Designing an antibody against shikimate kinase

The target is shikimate kinase from Bacteroidota, an enzyme of the pathway that supplies aromatic amino acids.

Target sequence: MRIYLVGFMGCGKSFSGRNLSRKLGFGFSDLDVLFENRYRVNIQEFFRKYGEATFRVVEQQILYETESFHKVVISTGGGTPCYADNMDWMNQHGISIYLKMSPSSLYHRLSHSRKPRPLIKDYEPEALRQFIRERLAIREPYYNKASLIVPGENLNLNQLTETLTGIIEPSTFPE

The binder is an antibody Fv, numbered sequentially along each chain rather than by an antibody scheme.

Starting design: VH: QVQLQESGPGLVKPSETLSLTCSISGVSIRPVILSWIRQSPGKGLEWIGYITYFGSTEYNPSLKSRLTISVDTSKNQFSLKITSVTAADTAVYYCASLYIINLEQKSYWGQGTPVTVSS VL: EIVLTQSPATLSVSPGGRASLSCRASQSISDLLSWYQQKPGQAPRLVIYGATYRATDISPRFSGSRSGTDFNLTISRMQSGDFAVYFCQQNYSLPFTFGQGTKLEIK

Here is the predicted structure of the unmutated complex.
């Protein structure tokens, strides 16, 4: 069983993913880390050298290689679900979970984050809010294809774990 | 050494379908992108589209309604079809493959095959 | 879509000389520009990618540079094999596009 976490930048995929994996007794993998280990270069540098189109093709190859992983939670990039049929592929090969956050919650997390994000580092507050609204509007239709949609603001890991355990190890009740 | 070779009819009648195949040899690794490009005196070099190993395609919008690019990984081949051709489709057609090897971009092109659209 | 404008259309250079070819993008494309060399009757050959990186087996006499949306290919100590048509190509945004070419000919 593989669990894929999807959502906008700042929604807490890595933090929530690590905690979820511990509760399930699963491993944890980050698709961006898998990418950077494979090519021995950070993603920003890869973009500058080869471009986004090439990056998305290679990212999909690495995503598809996770099919050989078992009992793992996989954090995906914010754009991963939006390329080609990646959401459909994840739903066919595991359980996808959208960590949904409102634009205002995302703004709050991104404006107080210590993580460097070159695309937004110099944005004024209203410019950042506009960026989030516009980018999320484009991406959220893809995220909404996820198997499960849960709030990212106050994620109830115990409830999520119970839901996932019911899917992975279903009861003897008829479906 | 990676080698690409285009094949297909050199003459196609107007309104019919242009169909080309590219065969790839001399390599054991998976390409990143497999592309078709054409060159004509009137338009120069024009990117037609690409396909990935897993069958994902991107097409030039100017041609998209008439294009099909396919890959057959068991034969190390990929193909181009353009329907409803006109004289404007007369060009030399190239296939190309892109690899990223040891942090270098490696691009390999076929020799090109001329296609004339004429009645 | 992104238009690449090359100049000059033809450039005459003496053997041993230095050539500078220009490509201007209609919008920002970051460093995502390639240069191709094409000799008569041959396929294009990649010379530069990512604005500045030389492709495999390309002489250090070739160098690429960028200033904003202006890109240059410079060839020093011109040799007989360097006289060809040169195309720029962007891979920043689909559809990928080519410039119209610069013919580099012997003076």
């Amino acid at each position: 069983m593989r669990i894929y976490l999807v959502g906008f930048m700042g929604c807490g995929k890595s933090f929530s993913g690590r905690n979820l994996s511990r509760k399930l007794g699963f491993g944890f993998s980050d698709l961006d880390v898998l990418f950077e280990n494979r090519y021995r270069v950070n993603i920003q540098e890869f973009f500058r050298k080869y471009g986004e189109a090439t990056f998305r093709v290679v990212e999909q190859q690495i995503l598809y290689e996770t099919e050989s992983f078992h009992k793992v939670v996989i954090s995906t990039g914010g754009g991963t679900p939006c390329y080609a049929d990646n959401m459909d592929w994840m739903n066919q090969h595991g359980i996808s979970i959208y960590l949904k956050m409102s634009p205002s919650s995302l703004y709050h997390r991104l404006s107080h984050s210590r993580k460097p994000r070159p695309l937004i580092k110099d944005y004024e507050p209203e410019a950042l809010r506009q960026f989030i609204r516009e980018r999320l509007a484009i991406r959220e239709p893809y995220y909404n294809k996820a198997s499960l949609i849960v709030p990212g603001e106050n994620l109830n890991l115990n409830q999520l774990t119970e839901t996932l355990t019911g899917i992975i190890e279903p009861s003897t009740f008829p479906e | 050494q990676v080698q690409l070779q285009e094949s297909g009819p050199g003459l196609v009648k107007p309104s019919e379908t242009l169909s080309l195949t590219c065969s790839i040899s001399g390599v054991s690794i998976r390409p990143v992108i497999l592309s078709w490009i054409r060159q004509s005196p009137g338009k120069g070099l024009e990117w037609i589209g690409y396909i990935t190993y897993f069958g994902s395609t991107e097409y030039n919008p100017s041609l998209k309604s008439r294009l099909t690019i396919s890959v057959d990984t068991s034969k190390n081949q990929f193909s181009l079809k353009i329907t409803s051709v006109t004289a404007a489709d007369t060009a030399v057609y190239y296939c190309a493959s892109l690899y990223i090897i040891n942090l270098e971009q490696k691009s390999y092109w076929g020799q090109g095959t001329p296609v004339t659209v004429s009645s | 879509e992104i238009v690449l404008t090359q100049s000059p259309a033809t450039l005459s250079v003496s053997p041993g000389g230095r050539a500078s070819l220009s490509c201007r993008a209609s919008q920002s494309i970051s460093d995502l520009l390639s240069w191709y060399q094409q000799k008569p009757g041959q396929a294009p050959r990649l010379v530069i990618y990512g604005a500045t990186y030389r492709a495999t087996d390309i002489s250090p006499r070739f160098s690429g540079s960028r200033s904003g949306t202006d890109f240059n290919l410079t060839i020093s100590r011109m040799q007989s094999g360097d006289f060809a048509v040169y195309f720029c190509q962007q891979n920043y945004s689909l559809p990928f596009t080519f410039g119209q070419g610069t013919k580099l000919e012997i003076k």

The site is mostly helical, spanning target Tyr39 to Tyr64, with Tyr83 and Ala84 in a nearby loop. It mixes aromatic, aliphatic, polar and charged side chains. All structures and binding effects here are computed, and none is measured. Each candidate is built from the best design so far, called the reference, and compared with it.

1. Heavy-chain Ser56Leu changes a CDR-H2 serine that only grazes target Gln60, Tyr83 and Ala84. Our model suggests that the mutation greatly hinders recognition, so the reference stands. No reliable pose emerges, but a bulky nonpolar side chain is probably a poor neighbor for the glutamine.

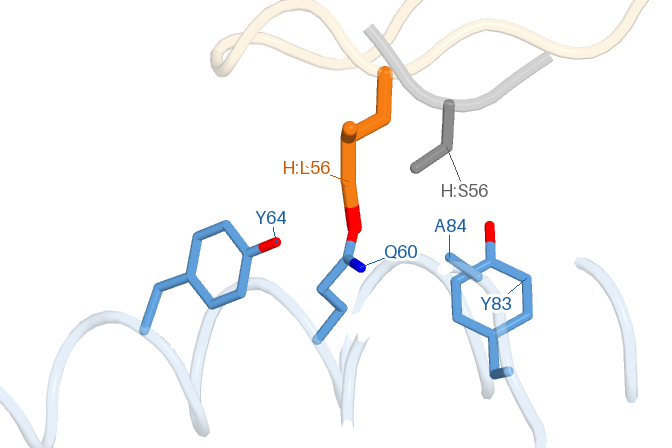
Heavy-chain Ser56Leu, with the old side chain gray, the new one orange, and target Gln60, Tyr64, Tyr83 and Ala84 blue. Throughout, dashed lines are the polar contacts of just the one model drawn; the discussion ignores those that don't recur across predictions.

2. Heavy-chain Leu103Asp changes a CDR-H3 leucine that rests on target Tyr39 and Val41 and makes backbone hydrogen bonds to target Lys49 and Tyr50. Relative to the reference, this candidate is predicted to bind better, and it becomes the reference. Asp103 retains the Val41 contact and the bond to Tyr50, forms a salt bridge with Lys49, and bonds backbone to backbone with Tyr39. Leucine's forked, nonpolar end may fit less comfortably here, so charge need not be the explanation.

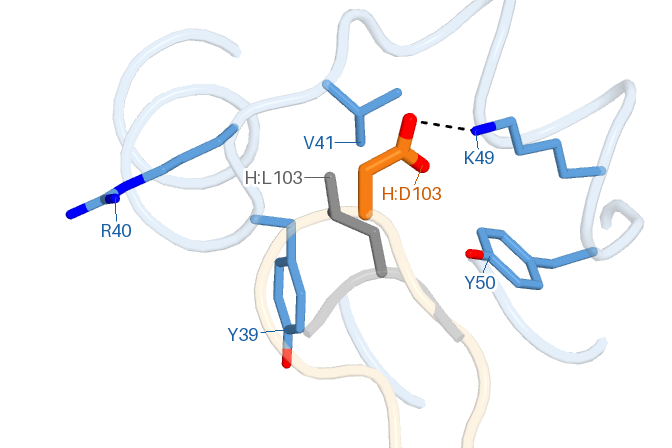
Heavy-chain Leu103Asp with target Tyr39, Val41, Lys49 and Tyr50.

3. Light-chain Asp31Glu lengthens a CDR-L1 side chain that lies against target Arg48. The modelled complex is likely about as tight as the reference's, and aspartate stays. Glu31 forms a salt bridge with Arg48, which may gain little because both charges must give up favorable contact with water.

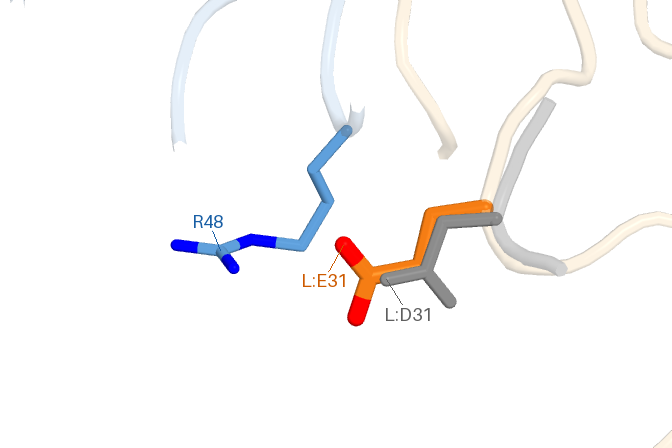
Light-chain Asp31Glu with target Arg48.

4. Heavy-chain Asp103Phe replaces the aspartate that pairs with target Lys49 and contacts target Tyr39, Val41 and Tyr50. Our model suggests that this severely impairs recognition, and the mutation is dropped. The binder cannot be placed with confidence. A large, rigid ring plausibly crowds a spot where the loop backbone approaches the target.

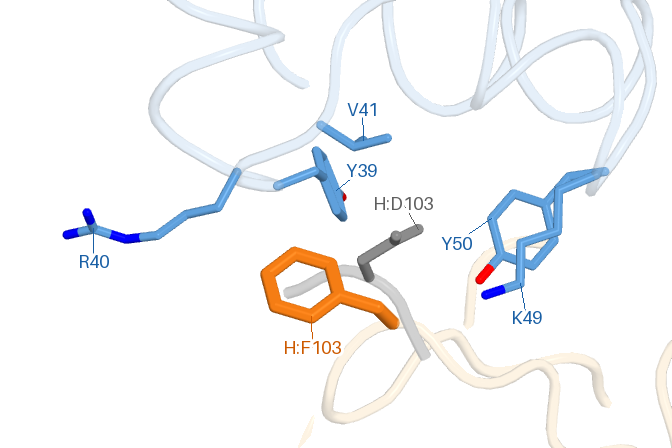
Heavy-chain Asp103Phe with target Tyr39, Val41, Lys49 and Tyr50.

5. Heavy-chain Leu98Met comes together with light-chain Leu32Asn. The former leucine, in CDR-H3, brushes target Thr54, while the latter, in CDR-L1, rests on target Tyr50 and Gly51. Relative to the reference, the pair is expected to bind better, and both mutations are carried forward. Met98 settles against Thr54, Asn32 hydrogen-bonds to the backbone of target Phe47 and Arg48, and light-chain Phe96 gains contact with target Ala53. Longer reach and a polar partner for the backbone could each help, but their effects cannot be separated.

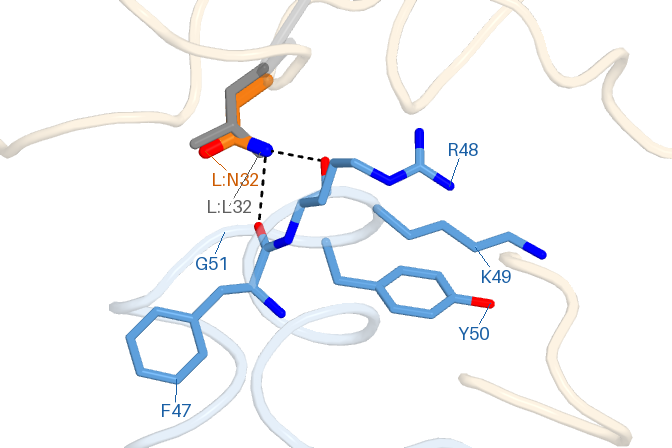
Light-chain Leu32Asn with target Phe47, Arg48, Tyr50 and Gly51.

6. Heavy-chain Asp103Met removes the charge from a residue that now salt-bridges to target Lys49 and hydrogen-bonds to target Tyr50. The computed complex is likely no tighter or looser than the reference's, so Asp103 remains. Met103 lies against target Tyr39 and keeps the backbone bonds to Lys49 and Tyr50, while heavy-chain Glu104 loses its backbone bond to that same Tyr50. The salt bridge appears dispensable, perhaps because a flexible side chain compensates through packing.

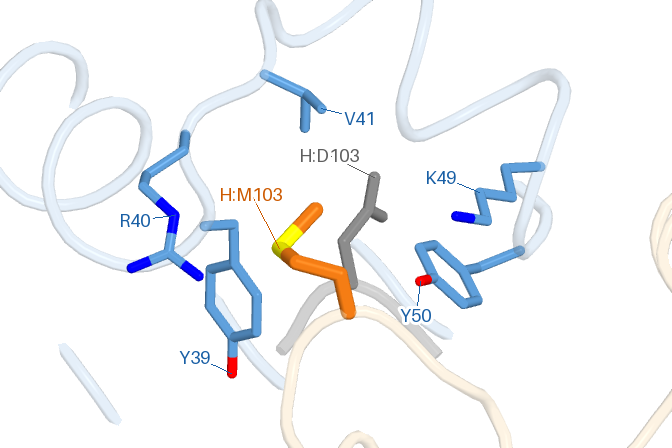
Heavy-chain Asp103Met with target Tyr39, Val41, Lys49 and Tyr50.

7. Light-chain Tyr53Asp replaces a CDR-L2 ring that leans on target Lys49. Our model suggests that recognition is essentially unaffected, and the reference is kept. Asp53 still touches the lysine and adds a salt bridge, apparently an even trade for the ring.

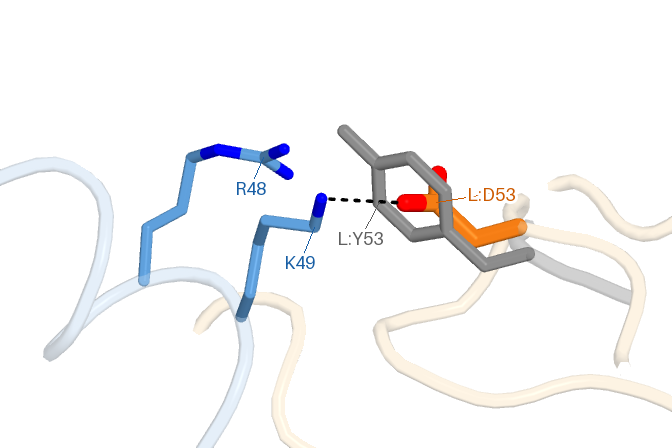
Light-chain Tyr53Asp with target Arg48 and Lys49.

8. Light-chain Tyr53Gly removes that same side chain from beside target Lys49. Relative to the reference, the candidate is predicted to bind about the same, so tyrosine stays. Gly53 has no lasting target contact. Heavy-chain Asn102 and Asp103 gain contacts with target Arg40 and Tyr39, respectively, and light-chain Leu94 meets target Ala53. Meanwhile, heavy-chain Met98 leaves target Thr54, and Asp103 loses its backbone bond to target Lys49. Light-chain position 53 seems to matter little, although these adjustments could mask a loss.

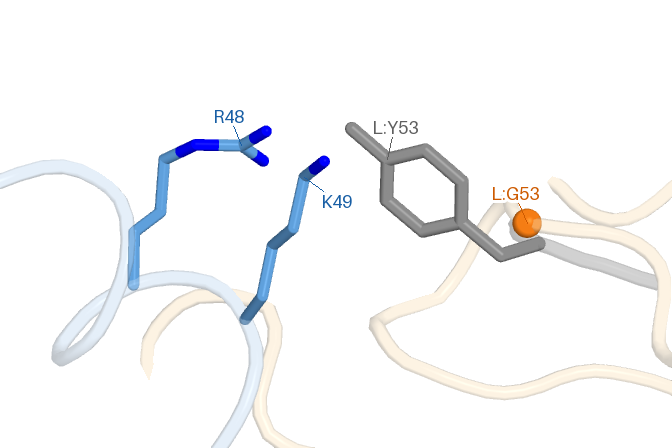
Light-chain Tyr53Gly with target Arg48 and Lys49.

9. Heavy-chain Tyr50Lys changes a CDR-H2 tyrosine that sits against target Val57. The modelled complex is likely far looser than the reference's, and the mutation is discarded. There is no dependable pose to inspect, but trading an aromatic surface for a charge beside a nonpolar valine is presumably costly.

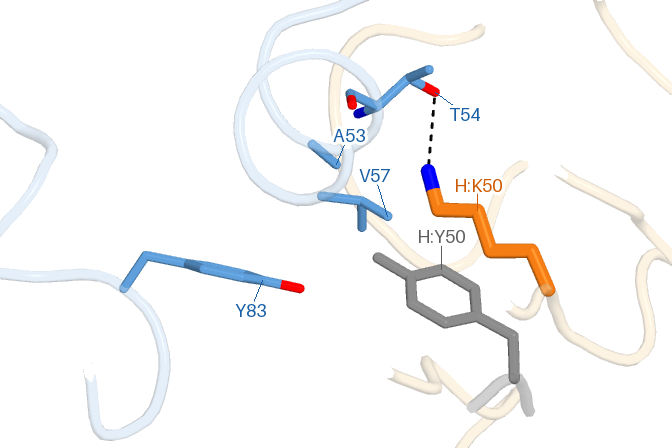
Heavy-chain Tyr50Lys with target Ala53, Thr54, Val57 and Tyr83.

10. Heavy-chain Thr52Ala trims another CDR-H2 residue in contact with target Val57. Our model suggests that this hinders recognition, so threonine is retained. Ala52 scarcely reaches target Val57 and Gln61, and light-chain Asp31 loses its packing against target Arg48. Alanine is probably too small to cover the valine.

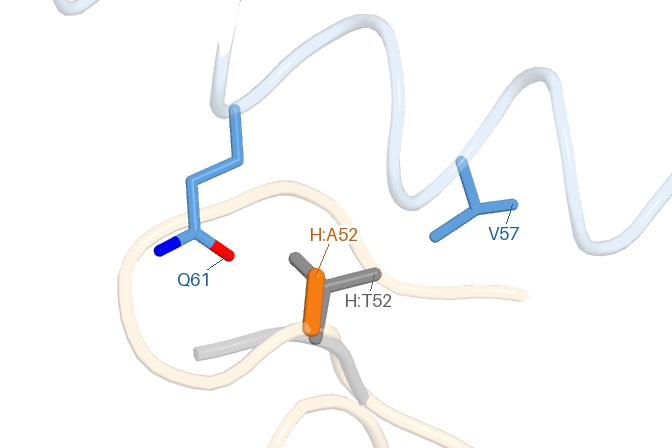
Heavy-chain Thr52Ala with target Val57 and Gln61, the old binder overlaid on the new pose.

11. Heavy-chain Thr52His and Phe54Leu alter CDR-H2 together, where the threonine touches target Val57 and the phenylalanine lies on target Gln61 and Tyr64. Relative to the reference, the pair is predicted to bind worse, and neither is kept. His52 contacts Val57 and hydrogen-bonds to Gln61, whereas Leu54 touches only Tyr64. Heavy-chain Val32 and Met98 lose target Val57 and Thr54, respectively, and heavy-chain Asp103 loses its backbone bond to target Lys49. The new hydrogen bond seems not to repay the disturbed fit, though either mutation could be responsible.

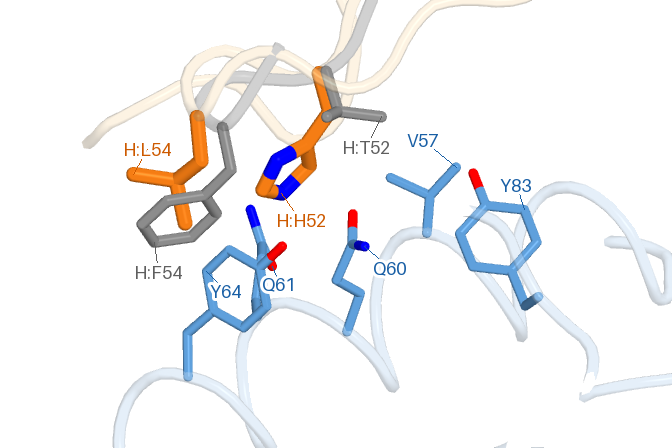
Heavy-chain Thr52His and Phe54Leu with target Val57, Gln61 and Tyr64.

12. Heavy-chain Ile100Val shortens a CDR-H3 residue nestled among target Tyr39, Phe46 and Tyr50. The computed complex is likely much looser than the reference's, so isoleucine stays. Val100 reaches only Tyr39, and heavy-chain Ile33 loses contact with target Val57. Isoleucine's extra carbon apparently lets it span the aromatic cluster, a reminder that conservative mutations can have large effects.

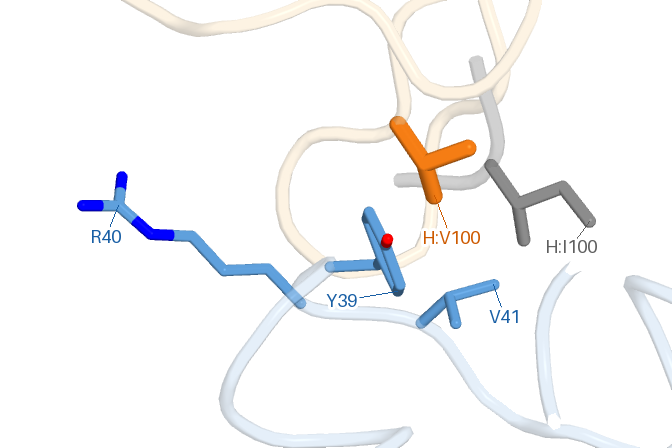
Heavy-chain Ile100Val with target Tyr39, Arg40 and Val41, the old binder overlaid on the new pose.

13. Heavy-chain Tyr50Val is combined with light-chain Tyr49Phe. The heavy-chain ring touches target Val57, and the light-chain ring, a framework residue, lies against target Lys49 and Tyr50. Our model suggests that the combination weakens recognition, and the reference stands. Val50 makes no stable target contact, and Phe49 keeps only Lys49. The binder shifts, bringing heavy-chain Val32, Thr52 and Phe54 onto target Tyr39, Gln61 and Glu65, respectively. Val32 leaves target Val57, and heavy-chain Asp103 loses its hydrogen bonds to target Tyr50. Poorer coverage of Val57 would fit with candidate 9, but neither mutation is tested alone.

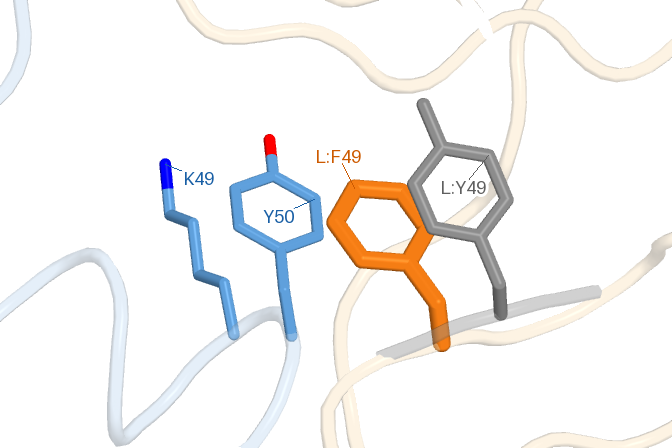
Light-chain Tyr49Phe with target Lys49 and Tyr50.

14. Light-chain Asp31Met replaces an aspartate that, in the current reference, forms a salt bridge with target Arg48. Relative to that reference, the candidate is expected to bind about equally, and it is not adopted. Met31 still lies against the arginine. As in candidate 3, charge pairing here seems to add little.

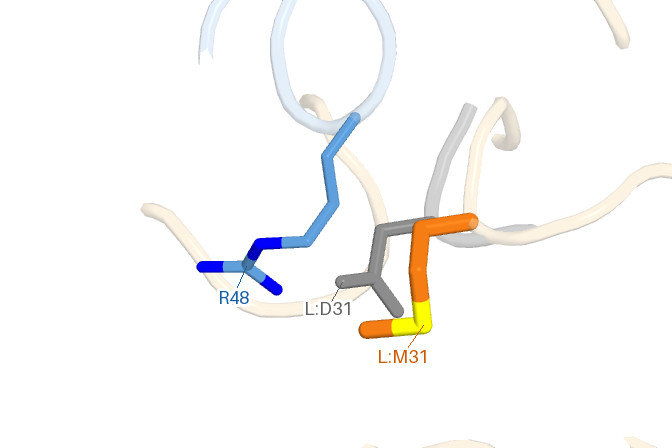
Light-chain Asp31Met with target Arg48.

15. Heavy-chain Ser56Asn changes the CDR-H2 serine, which now hydrogen-bonds to target Gln60. The modelled complex is likely tighter than the reference's, and this candidate becomes the reference. Asn56 bonds to the same glutamine, so the contacts do not explain the gain. The amide may simply offer better geometry.

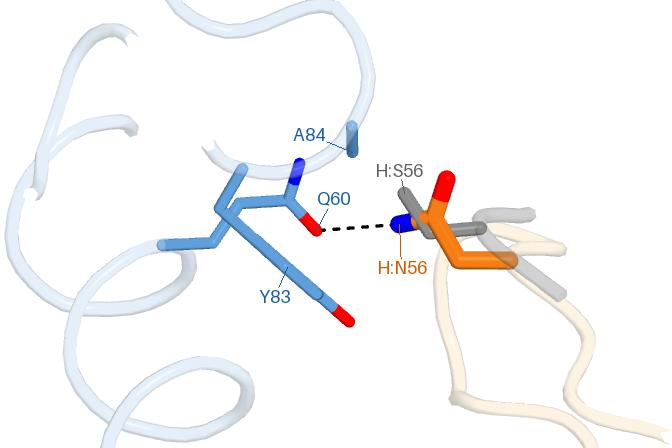
Heavy-chain Ser56Asn with target Gln60, Tyr83 and Ala84.

Candidate 15 is the best overall and is predicted to bind far better than the starting design, with a confidently modelled interface. It carries heavy-chain Ser56Asn, Leu98Met and Leu103Asp, plus light-chain Leu32Asn.

Final design: VH: QVQLQESGPGLVKPSETLSLTCSISGVSIRPVILSWIRQSPGKGLEWIGYITYFGNTEYNPSLKSRLTISVDTSKNQFSLKITSVTAADTAVYYCASMYIINDEQKSYWGQGTPVTVSS VL: EIVLTQSPATLSVSPGGRASLSCRASQSISDNLSWYQQKPGQAPRLVIYGATYRATDISPRFSGSRSGTDFNLTISRMQSGDFAVYFCQQNYSLPFTFGQGTKLEIK

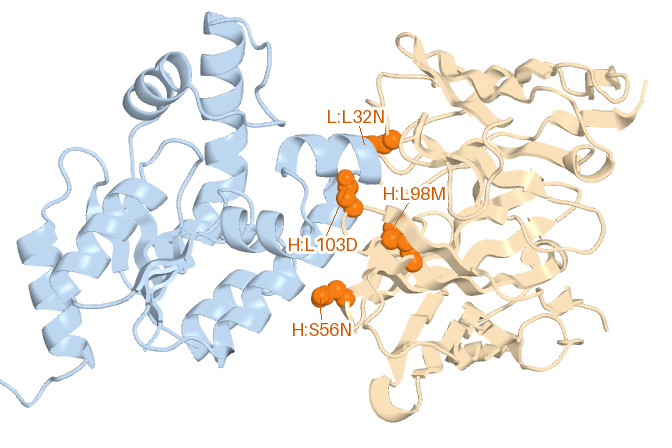
The whole final complex, with the target pale blue, the binder pale orange, and side chains that differ from the start as orange spheres.

For this target, the predictions favor close nonpolar packing in two places. Heavy-chain Ile100 spans target Tyr39, Phe46 and Tyr50, and even valine falls short. Along the helix bearing target Val57, Gln61 and Tyr64, they favor keeping heavy-chain Tyr50 and Thr52, and less certainly Phe54, which is changed only in a pair.

Around this packing, they favor compact polar residues: asparagine at heavy-chain 56 facing target Gln60, and aspartate at heavy-chain 103 beside target Lys49 and Tyr50, where flexible methionine does about as well. Heavy-chain Met98 and light-chain Asn32 are favored as a pair. Light-chain positions 31 and 53 are tolerant, and new salt bridges there bring no predicted gain. The heavy-chain changes to avoid are leucine at 56, phenylalanine at 103, lysine at 50, and shorter side chains at 52 or 100.